The target was the MI domain of pre-mRNA-splicing factor CWC22 from Eremothecium gossypii.

Target sequence: QYKKQIYLILKGSLTGDEAAHKLLKLRPDASQKATIVEIVVKACAQEQTYTKFYGILAERLCGSHRNWPTSFTNLFRDLYGTLHEFEPNQLRNMGKFWGHMLAADHIGLNLFECVHL

Starting antibody Fv, numbered sequentially along each chain: VH: QVQLVESGGGVVRPGRSLRLSCAASGFTFSSYAMNWVRQAPGKGLEWVAYINLDSSEIYYRDSVKGRFTISRDDSKNTLYLQMNSLRTEDTAVYYCARYGVSDDADGGDTGLLEVWGLGTTVTVSS VL: DIVMTQSPLSLSVTPGEPASISCRSSQSLLLFGFVDILDWYLQKPGHSPQLLIYLADLRASGVPDRFSGSGSGTEYTLKISRVEAEDVGVYYCMQGLQPPYTFGQGTKLEIK

In silico complex, binder last:
């Protein structure tokens, strides 16, 4: 199953760079990219504390193809409407993740731009 | 060839200490989280401790917290379990186990406790 | 702590016949809505445990097709379609969702 493969890549990678490399080798299409970013953010939210693994992973994906920032933007919009459903720890991790994405603004990776895309 | 070999078991009296070692070969040891699992004579498997790749996450079962310390030395490809204040209840075969998948990155399998050592026996008796 | 309960605890099977082992968890092992963090191990007499099934339904490398896993949430099943003499041993389910990680009690499989 594709989703299980993504989970295993995240669990089996030491660094965000390694995870990004493995995910990109799958050559995901646009729908698959949406699935990947959802799993990445959900995995980040479920950690006991935030780690830079997730920010580095997302940054590397976004640097490889412009469809990745679009996928993260769409996910942010969807999650923003449901923030009340998350536990405080999850919101903290998500906040640190999105903060990293803003700070690593390479091209178009901007929370304000993510909201308008 | 992927291999884990435990050592350091023995017979000791209650209250004493032992240090178990697990020598790893055939894979990049620093890339994997590691576990200790034990099995008392005639009983089932019992997880003991976990350590991740950079030792930033360490977990213990409640019955050993404060007495056992898991650690790793990646330069020696070795996992350790320091067992202090041993009790008769700690009598068991101790296994080290690699958390994670076989290293076939291009199409490899992925599993949690895929590689197990042969075990080393710890006996705590008066 | 998540309690893992296996049934039966002992099973005697005629060679060539199917076998089924159940594992129930005290809380859901389903993560993210799609992955169950539940593994199955076999410990043959005198040997270290070996992984059979991971993430509820994925066979580990080298494990014969006659072994299969199924289930989700709190109930899981390991099936052996045709039991062979080499399948003798104790089978354990294990949850890896949250520490302390926990095993079921074990199911001893014997040949009649």
């Amino acid at each position: 199953q594709y989703k299980k493969q993504i989970y295993l890549i995240l669990k089996g990678s030491l660094t965000g760079d390694e995870a990004a490399h493995k995910l990109l080798k799958l050559r995901p299409d646009a729908s698959q990219k949406a699935t990947i970013v959802e799993i990445v953010v959900k995995a980040c939210a479920q950690e006991q504390t935030y780690t830079k693994f997730y920010g580095i992973l997302a940054e590397r994906l976004c640097g490889s193809h412009r469809n990745w920032p679009t996928s993260f933007t769409n996910l942010f919009r969807d999650l923003y409407g449901t923030l009340h459903e998350f536990e405080p720890n999850q919101l903290r991790n998500m906040g640190k993740f999105w903060g990293h994405m803003l700070a690593a603004d390479h091209i178009g990776l901007n929370l304000f731009e993510c909201v308008h895309l | 060839q992927v291999q884990l070999v435990e050592s350091g078991g023995g017979v000791v009296r209650p209250g004493r200490s032992l240090r178990l070692s697990c020598a790893a070969s055939g894979f990049t040891f620093s890339s994997y989280a590691m576990n200790w699992v034990r099995q008392a004579p005639g009983k089932g498997l019992e997880w003991v401790a976990y350590i991740n790749l950079d030792s930033s996450e360490i977990y213990y079962r409640d019955s050993v917290k404060g007495r056992f310390t898991i650690s790793r030395d990646d330069s020696k490809n070795t996992l350790y379990l320091q067992m202090n204040s041993l009790r008769t209840e700690d009598t068991a075969v101790y296994y080290c186990a690699r958390y994670g998948v076989s290293d076939d990155a291009d199409g490899g399998d992925t599993g949690l406790l895929e590689v197990w050592g042969l075990g080393t026996t710890v006996t705590v008796s008066s | 702590d998540i309690v893992m309960t296996q049934s039966p605890l002992s099973l005697s099977v005629t060679p060539g016949e199917p076998a089924s082992i159940s594992c129930r968890s005290s809380q859901s092992l389903l993560l993210f809505g799609f992955v169950d963090i539940l593994d199955w191990y076999l410990q043959k007499p005198g040997h270290s445990p070996q992984l059979l099934i991971y993430l509820a339904d994925l066979r580990a490398s080298g494990v014969p097709d006659r072994f299969s896993g199924s289930g989700s949430g709190t109930e899981y099943t390991l099936k052996i379609s045709r039991v062979e003499a080499e399948d003798v041993g104790v089978y354990y389910c294990m949850q890896g969702l949250q520490p302390p990680y926990t095993f079921g009690q074990g199911t001893k499989l014997e040949i009649k």

All structures and effects on binding below were computed rather than measured, and may be mistaken.

## Candidate 1: heavy 53

Heavy p.Leu53Phe put an aromatic ring into CDR-H2. The starting design had no reliable placement on the target, so the leucine had no assignable contacts. Predicted binding remained just as poor. The candidate could not be placed either, and the start stayed the working design.

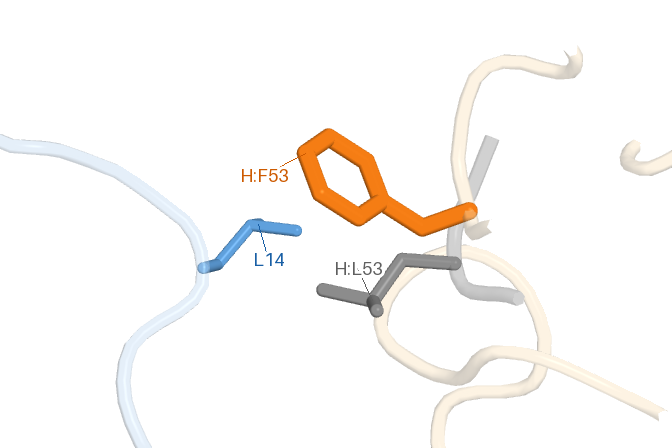
Heavy p.Leu53Phe near target Leu14, with the old side chain in gray, the new one in orange and the target in blue. Here and below, any dashes link polar atoms that lie close in one sampled model; a bond that most other predictions lack is treated as absent in the text.

## Candidate 2: light 34

Light p.Phe34Tyr added a hydroxyl to a CDR-L1 ring whose partners were unknown. By the model, this candidate was no more likely to bind. Its position on the target stayed uncertain, and the substitution was dropped.

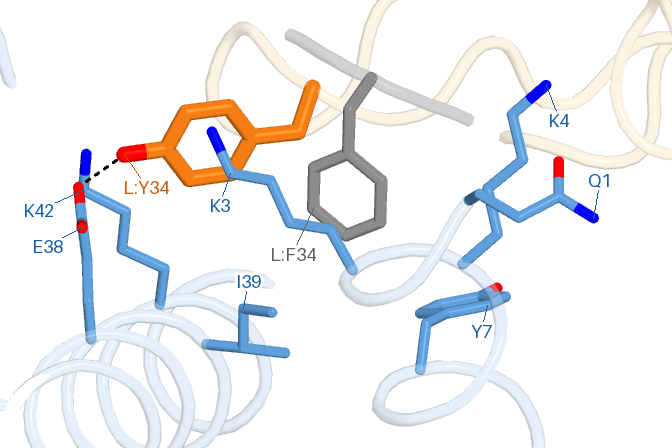
Light p.Phe34Tyr with target Gln1, Lys3, Lys4, Tyr7, Glu38, Ile39 and Lys42.

## Candidate 3: light 32

Light p.Phe32Glu exchanged another CDR-L1 ring, also without defined contacts, for an acid. The modelled interaction was as weak as before. No dependable binding mode emerged with the added charge, and the phenylalanine stayed.

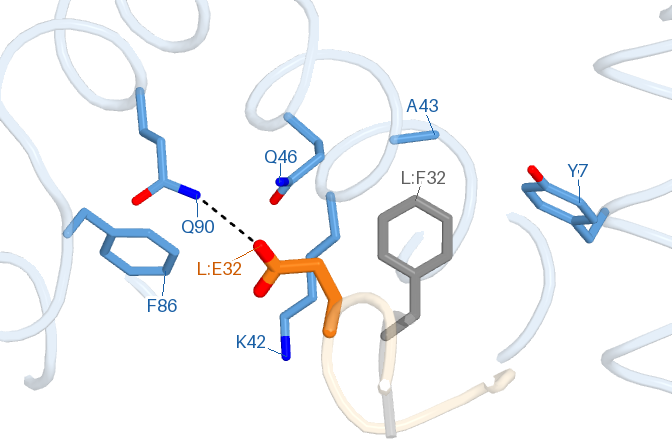
Light p.Phe32Glu with target Tyr7, Lys42, Ala43, Gln46, Phe86 and Gln90.

## Candidate 4: heavy 53

Heavy p.Leu53Trp replaced the CDR-H2 leucine, still without known partners, with the largest aromatic side chain. Predicted binding was unchanged. Like phenylalanine, tryptophan left the complex undefined and was not kept.

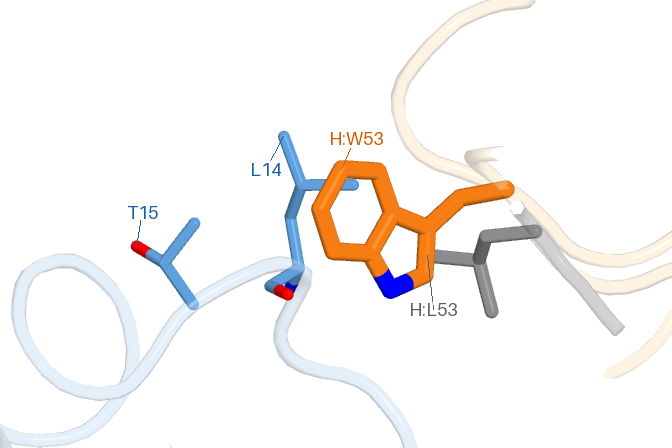
Heavy p.Leu53Trp with target Leu14 and Thr15.

## Candidate 5: heavy 31 and 53

Heavy p.Ser31Asn + p.Leu53Tyr introduced an amide in CDR-H1 and a phenol in CDR-H2, where neither old residue had assignable contacts. The model found binding equally unlikely. Both new groups can form hydrogen bonds, but the antibody still had no settled position, and the start remained the working design.

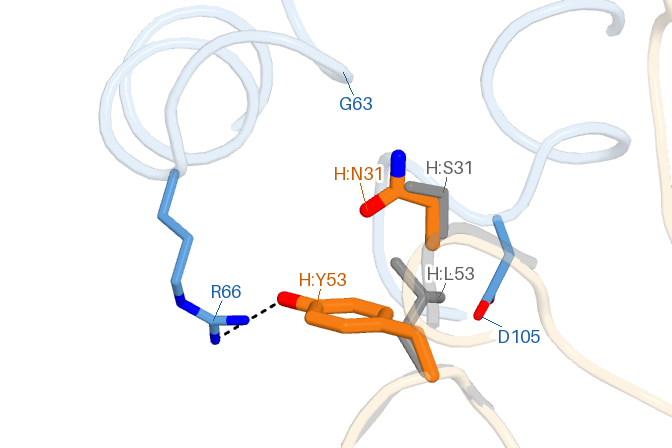
Heavy p.Ser31Asn + p.Leu53Tyr with target Gly63, Arg66 and Asp105, the old binder overlaid on the new pose.

## Candidate 6: heavy 105 and 106

Heavy p.Ala105Asp + p.Asp106Ser moved an acid one place back in CDR-H3 and left a serine behind it. Neither old residue had defined partners. The modelled interaction became far stronger, and this became the working design.

The complex now had a credible geometry, in which heavy Ser106 hydrogen-bonded to target Glu18 and Lys22, while heavy Asp105 made no consistent contact. A neutral hydroxyl may suit that mixed-charge pair better than an acid, which target Glu18 would repel. Because the substitutions came together, neither could be credited alone.

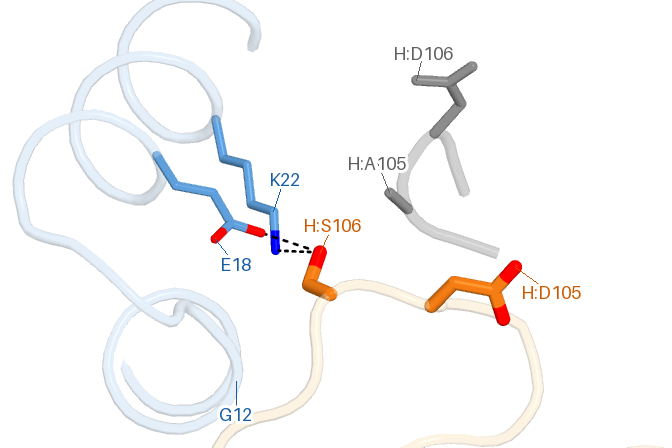
Heavy p.Ala105Asp + p.Asp106Ser with target Gly12, Glu18 and Lys22, the old binder overlaid on the new pose.

## Candidate 7: light 34

Light p.Phe34Asn put a small amide in place of a ring that rested against target Lys3 and Ile39. Predicted binding fell sharply, so the phenylalanine stayed. The antibody lost its defined placement, suggesting that it needed a broad nonpolar surface against the isoleucine and the lysine's carbon chain.

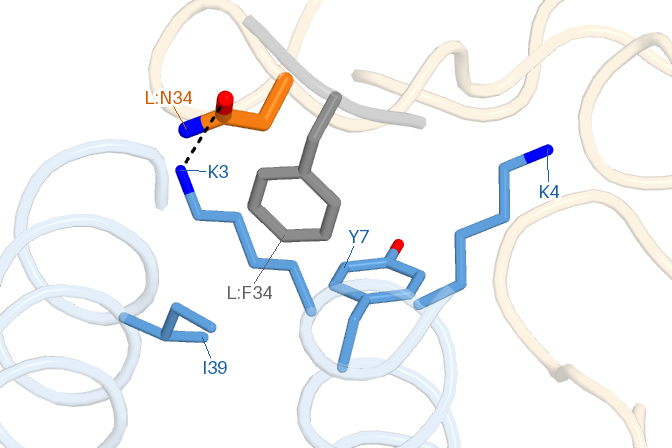
Light p.Phe34Asn with target Lys3, Lys4, Tyr7 and Ile39.

## Candidate 8: heavy 112

Heavy p.Leu112Ile shifted the branch point of a CDR-H3 side chain that had no persistent target contact. The candidate was more likely to bind, by the model, and became the working design. The isoleucine only grazed target Leu8, which hardly explained the gain. Branching nearer the backbone may have steadied the loop.

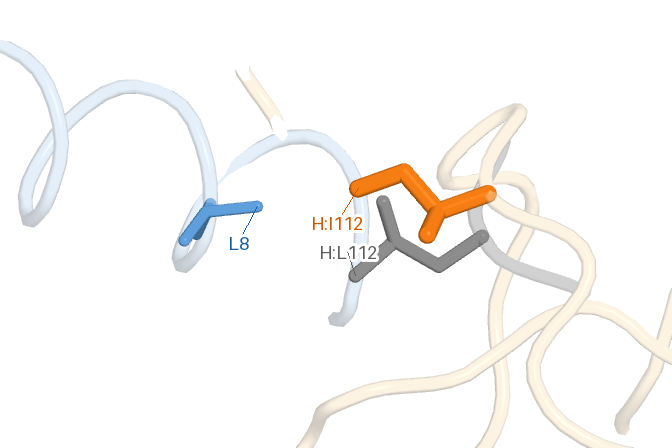
Heavy p.Leu112Ile with target Leu8.

## Candidate 9: heavy 108

Heavy p.Gly108Asp added an acidic side chain where CDR-H3 brushed target Lys11, Gly12 and Leu14. The modelled interaction got much weaker, and the glycine was retained.

The aspartate found no lasting partner, and the antibody shifted. Target Lys11 lost its backbone hydrogen bond with heavy Asp109 and its packing with heavy Thr110, although heavy Leu53 and Val101 gained contacts. The loop probably depended on glycine's small size or backbone freedom.

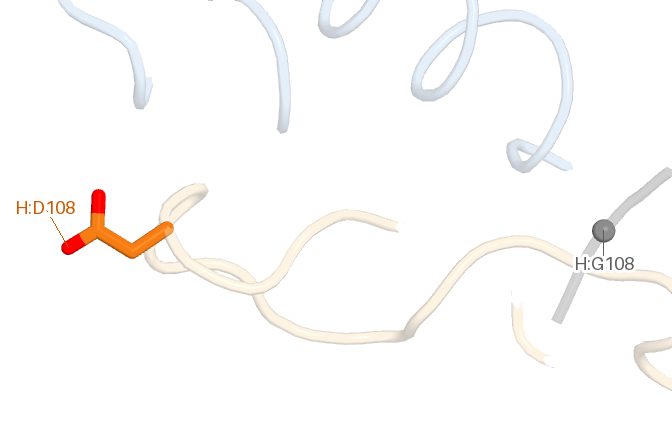
Heavy p.Gly108Asp, the old binder overlaid on the new pose, with no target residue near enough to draw.

## Candidate 10: heavy 110

Heavy p.Thr110Glu replaced the CDR-H3 threonine that lay against target Lys11. Predicted binding was greatly reduced, and the substitution was discarded. Although glutamate can pair with lysine, no reliable complex remained. The short, branched threonine may have supplied a close fit that a long, charged side chain could not.

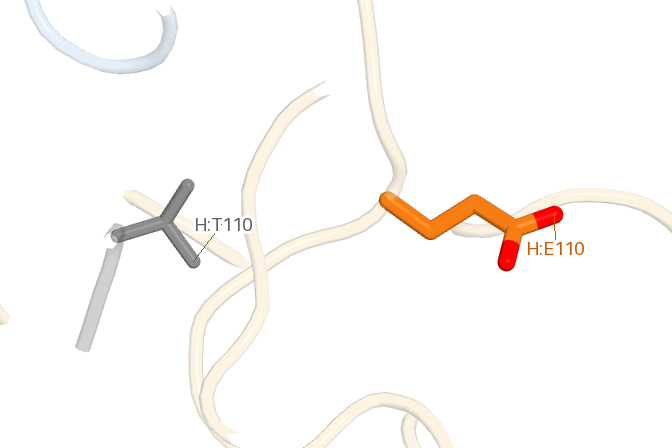
Heavy p.Thr110Glu, the old binder overlaid on the new pose, with no target residue within drawing range.

## Candidate 11: light 31

Light p.Leu31Val shortened a CDR-L1 side chain in contact with target Tyr7 and Gln46. By the model, binding became less likely, so the leucine stayed. Valine lost target Tyr7 and only skimmed Gln46, while heavy-chain contacts rearranged. It apparently lacked the reach to span this patch.

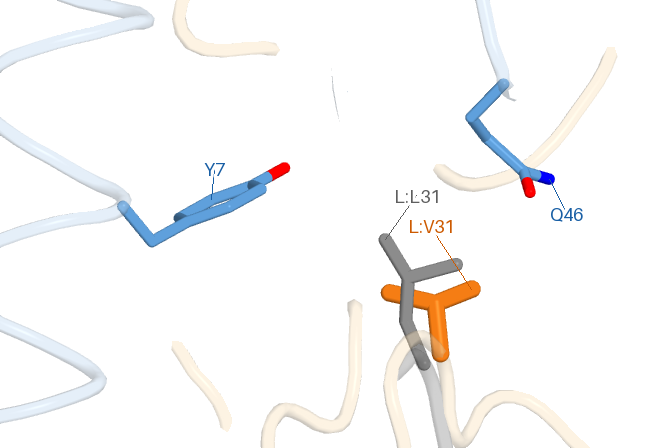
Light p.Leu31Val with target Tyr7 and Gln46.

## Candidate 12: heavy 108

Heavy p.Gly108Glu placed a longer acid at the glycine that lightly touched target Lys11, Gly12 and Leu14. Predicted binding dropped steeply, and the working design stood.

The glutamate made only glancing contact with target Lys11. Heavy Asp109 again lost its backbone bond to that lysine, and heavy Asp103 approached the like-charged target Glu18. Both acids thus seemed to distort the loop, though whether through bulk or charge was unresolved.

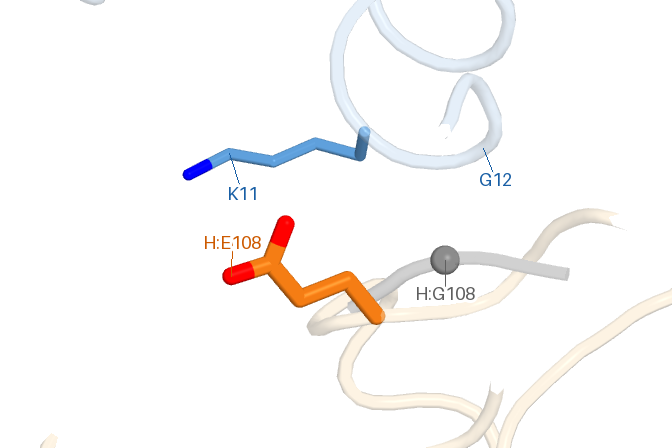
Heavy p.Gly108Glu with target Lys11 and Gly12.

## Candidate 13: heavy 106 and light 32

This candidate combined heavy p.Ser106Asp + light p.Phe32Leu. The serine had hydrogen-bonded to target Lys22 and the Gly12 backbone, and the phenylalanine had nestled against target Tyr7, Lys42, Ala43 and Gln46. Predicted binding was essentially unchanged, and the pair was not adopted.

Light Leu32 kept the ring's partners. Heavy Asp106 formed a salt bridge with target Lys22 but sat close to Glu18, so attraction and repulsion may have competed. This candidate alone could not separate the substitutions' effects.

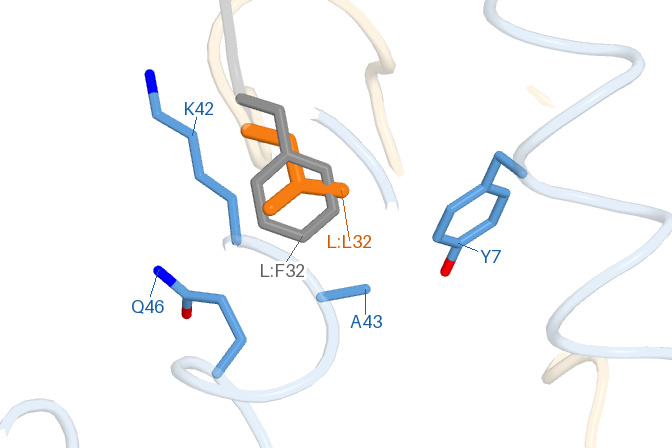
Light p.Phe32Leu with target Tyr7, Lys42, Ala43 and Gln46.

## Candidate 14: light 54

Light p.Tyr54Leu altered a framework residue that just reached target Leu8. The modelled interaction weakened, and the tyrosine was kept. Leucine packed more fully against target Leu8, but light Leu31 and Phe34 lost target Tyr7, and heavy Asp105 came near the acidic target Glu18. Those wider changes probably outweighed the local gain.

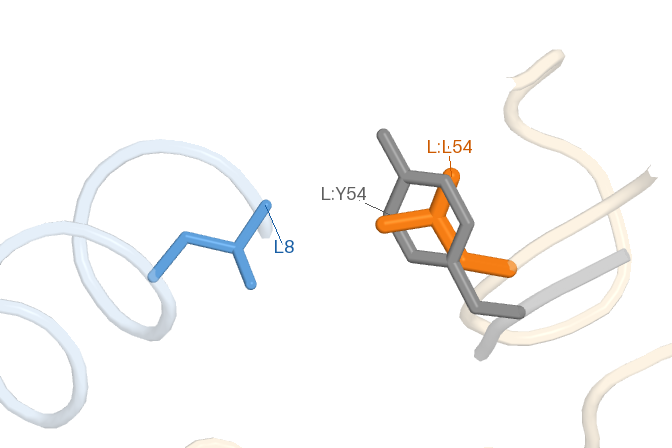
Light p.Tyr54Leu with target Leu8.

## Candidate 15: light 34

Light p.Phe34Tyr was tried again, now on a design in which the ring lay against target Lys3, Tyr7 and Ile39. This candidate was less likely to bind, by the model, and was set aside.

Tyrosine kept target Lys3 and Ile39 and hydrogen-bonded to Glu38, but both it and light Phe32 were out of contact with target Tyr7. The new bond apparently did not repay the lost packing, a cost that the poorly placed starting design may have masked.

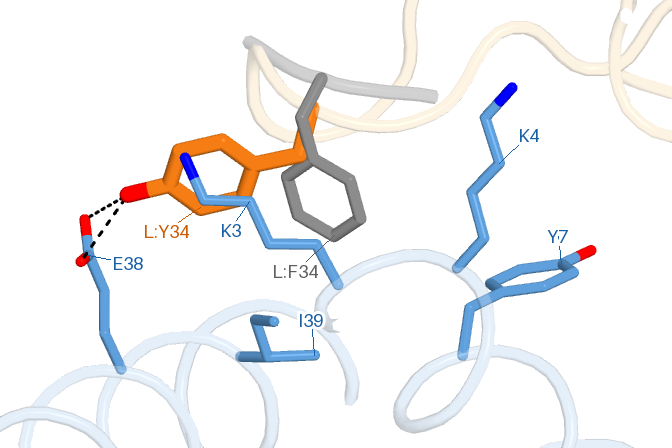
Light p.Phe34Tyr with target Lys3, Lys4, Tyr7, Glu38 and Ile39.

## Candidate 16: light 35

Light p.Val35Phe enlarged a CDR-L1 residue that sat against target Tyr7. Predicted binding was reduced, and the valine stayed. The ring reached target Lys3, Lys4, Tyr7 and Ile39, but light Leu31 and Phe32 lost their hold on Tyr7. The extra bulk likely displaced its neighbors.

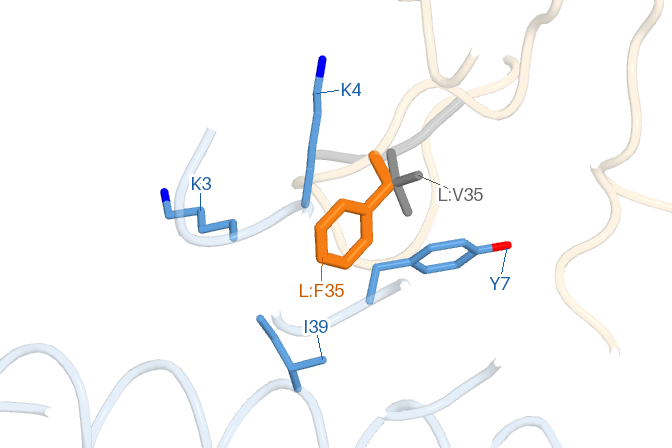
Light p.Val35Phe with target Lys3, Lys4, Tyr7 and Ile39.

## Candidate 17: heavy 106

Heavy p.Ser106His swapped the hydroxyl bonded to target Lys22 and the Gly12 backbone for an imidazole. The modelled interaction held about level, and the serine was retained. Histidine only brushed target Gly12, Glu18 and Lys22, while heavy Asp105 gained a salt bridge to that lysine, possibly compensating for the lost hydrogen bonds.

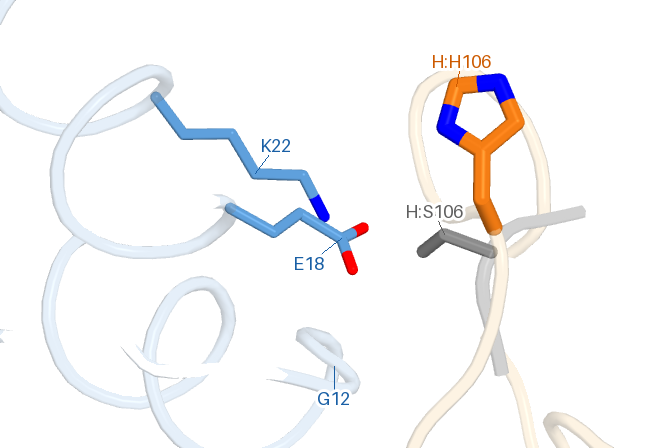
Heavy p.Ser106His with target Gly12, Glu18 and Lys22.

## Candidate 18: light 32

Light p.Phe32Leu, this time alone, replaced the ring lying against target Tyr7, Lys42, Ala43 and Gln46. Predicted binding improved, and the substitution entered the working design.

Leucine touched the same residues, so the contacts did not explain the gain, though a smaller aliphatic group may have fitted more easily. Comparison with candidate 13 suggested that heavy p.Ser106Asp had cancelled this benefit there.

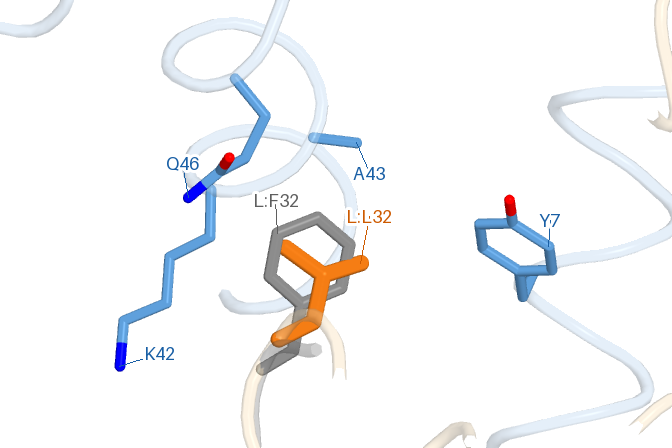
Light p.Phe32Leu with target Tyr7, Lys42, Ala43 and Gln46.

## The resulting design

Candidate 18 ranked best overall, carrying heavy p.Ala105Asp + p.Asp106Ser + p.Leu112Ile and light p.Phe32Leu. By the model it was far more likely to bind than the start, although its interface was predicted with only moderate confidence.

Final sequence: VH: QVQLVESGGGVVRPGRSLRLSCAASGFTFSSYAMNWVRQAPGKGLEWVAYINLDSSEIYYRDSVKGRFTISRDDSKNTLYLQMNSLRTEDTAVYYCARYGVSDDDSGGDTGILEVWGLGTTVTVSS VL: DIVMTQSPLSLSVTPGEPASISCRSSQSLLLLGFVDILDWYLQKPGHSPQLLIYLADLRASGVPDRFSGSGSGTEYTLKISRVEAEDVGVYYCMQGLQPPYTFGQGTKLEIK

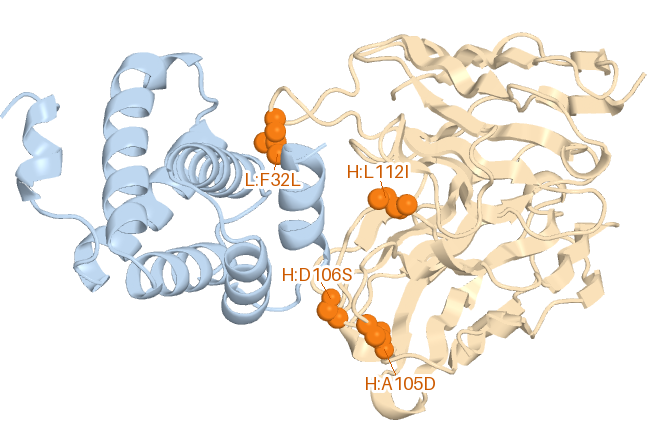
The whole final complex, with the target in pale blue, the binder in pale orange and side chains that differ from the start as orange spheres.

## What the predictions favored

On the light chain, the predictions favored closely fitted nonpolar side chains around target Tyr7 and the helical residues Ile39, Lys42, Ala43 and Gln46. That meant leucines at light 31 and 32, phenylalanine at 34 and a compact valine at 35, with Ile37 alongside. Light Tyr54 and Leu55 covered target Leu8. Target Lys4 met light Leu55 and Leu58 and formed a salt bridge with light Asp57, though these CDR-L2 positions were never varied.

On the heavy chain, they favored a CDR-H3 lying close to target Lys11, with glycine at 108, a backbone hydrogen bond from Asp109 and packing from Thr110. Isoleucine was preferred to leucine at heavy 112 despite little direct contact. Beside heavy Asp105, a neutral polar residue at 106 seemed best suited to target Glu18 and Lys22, with serine and histidine faring similarly. Heavy Val101 and Ser31 added packing against target Leu8 and Leu14, respectively.

The predictions argued most strongly against acids at heavy 108 or 110 and asparagine at light 34. They also disfavored a shorter side chain at light 31, a hydroxyl on the ring at 34, a bulky ring at 35 and leucine at 54. A new local contact tended not to improve predicted binding when it came with looser packing around target Tyr7.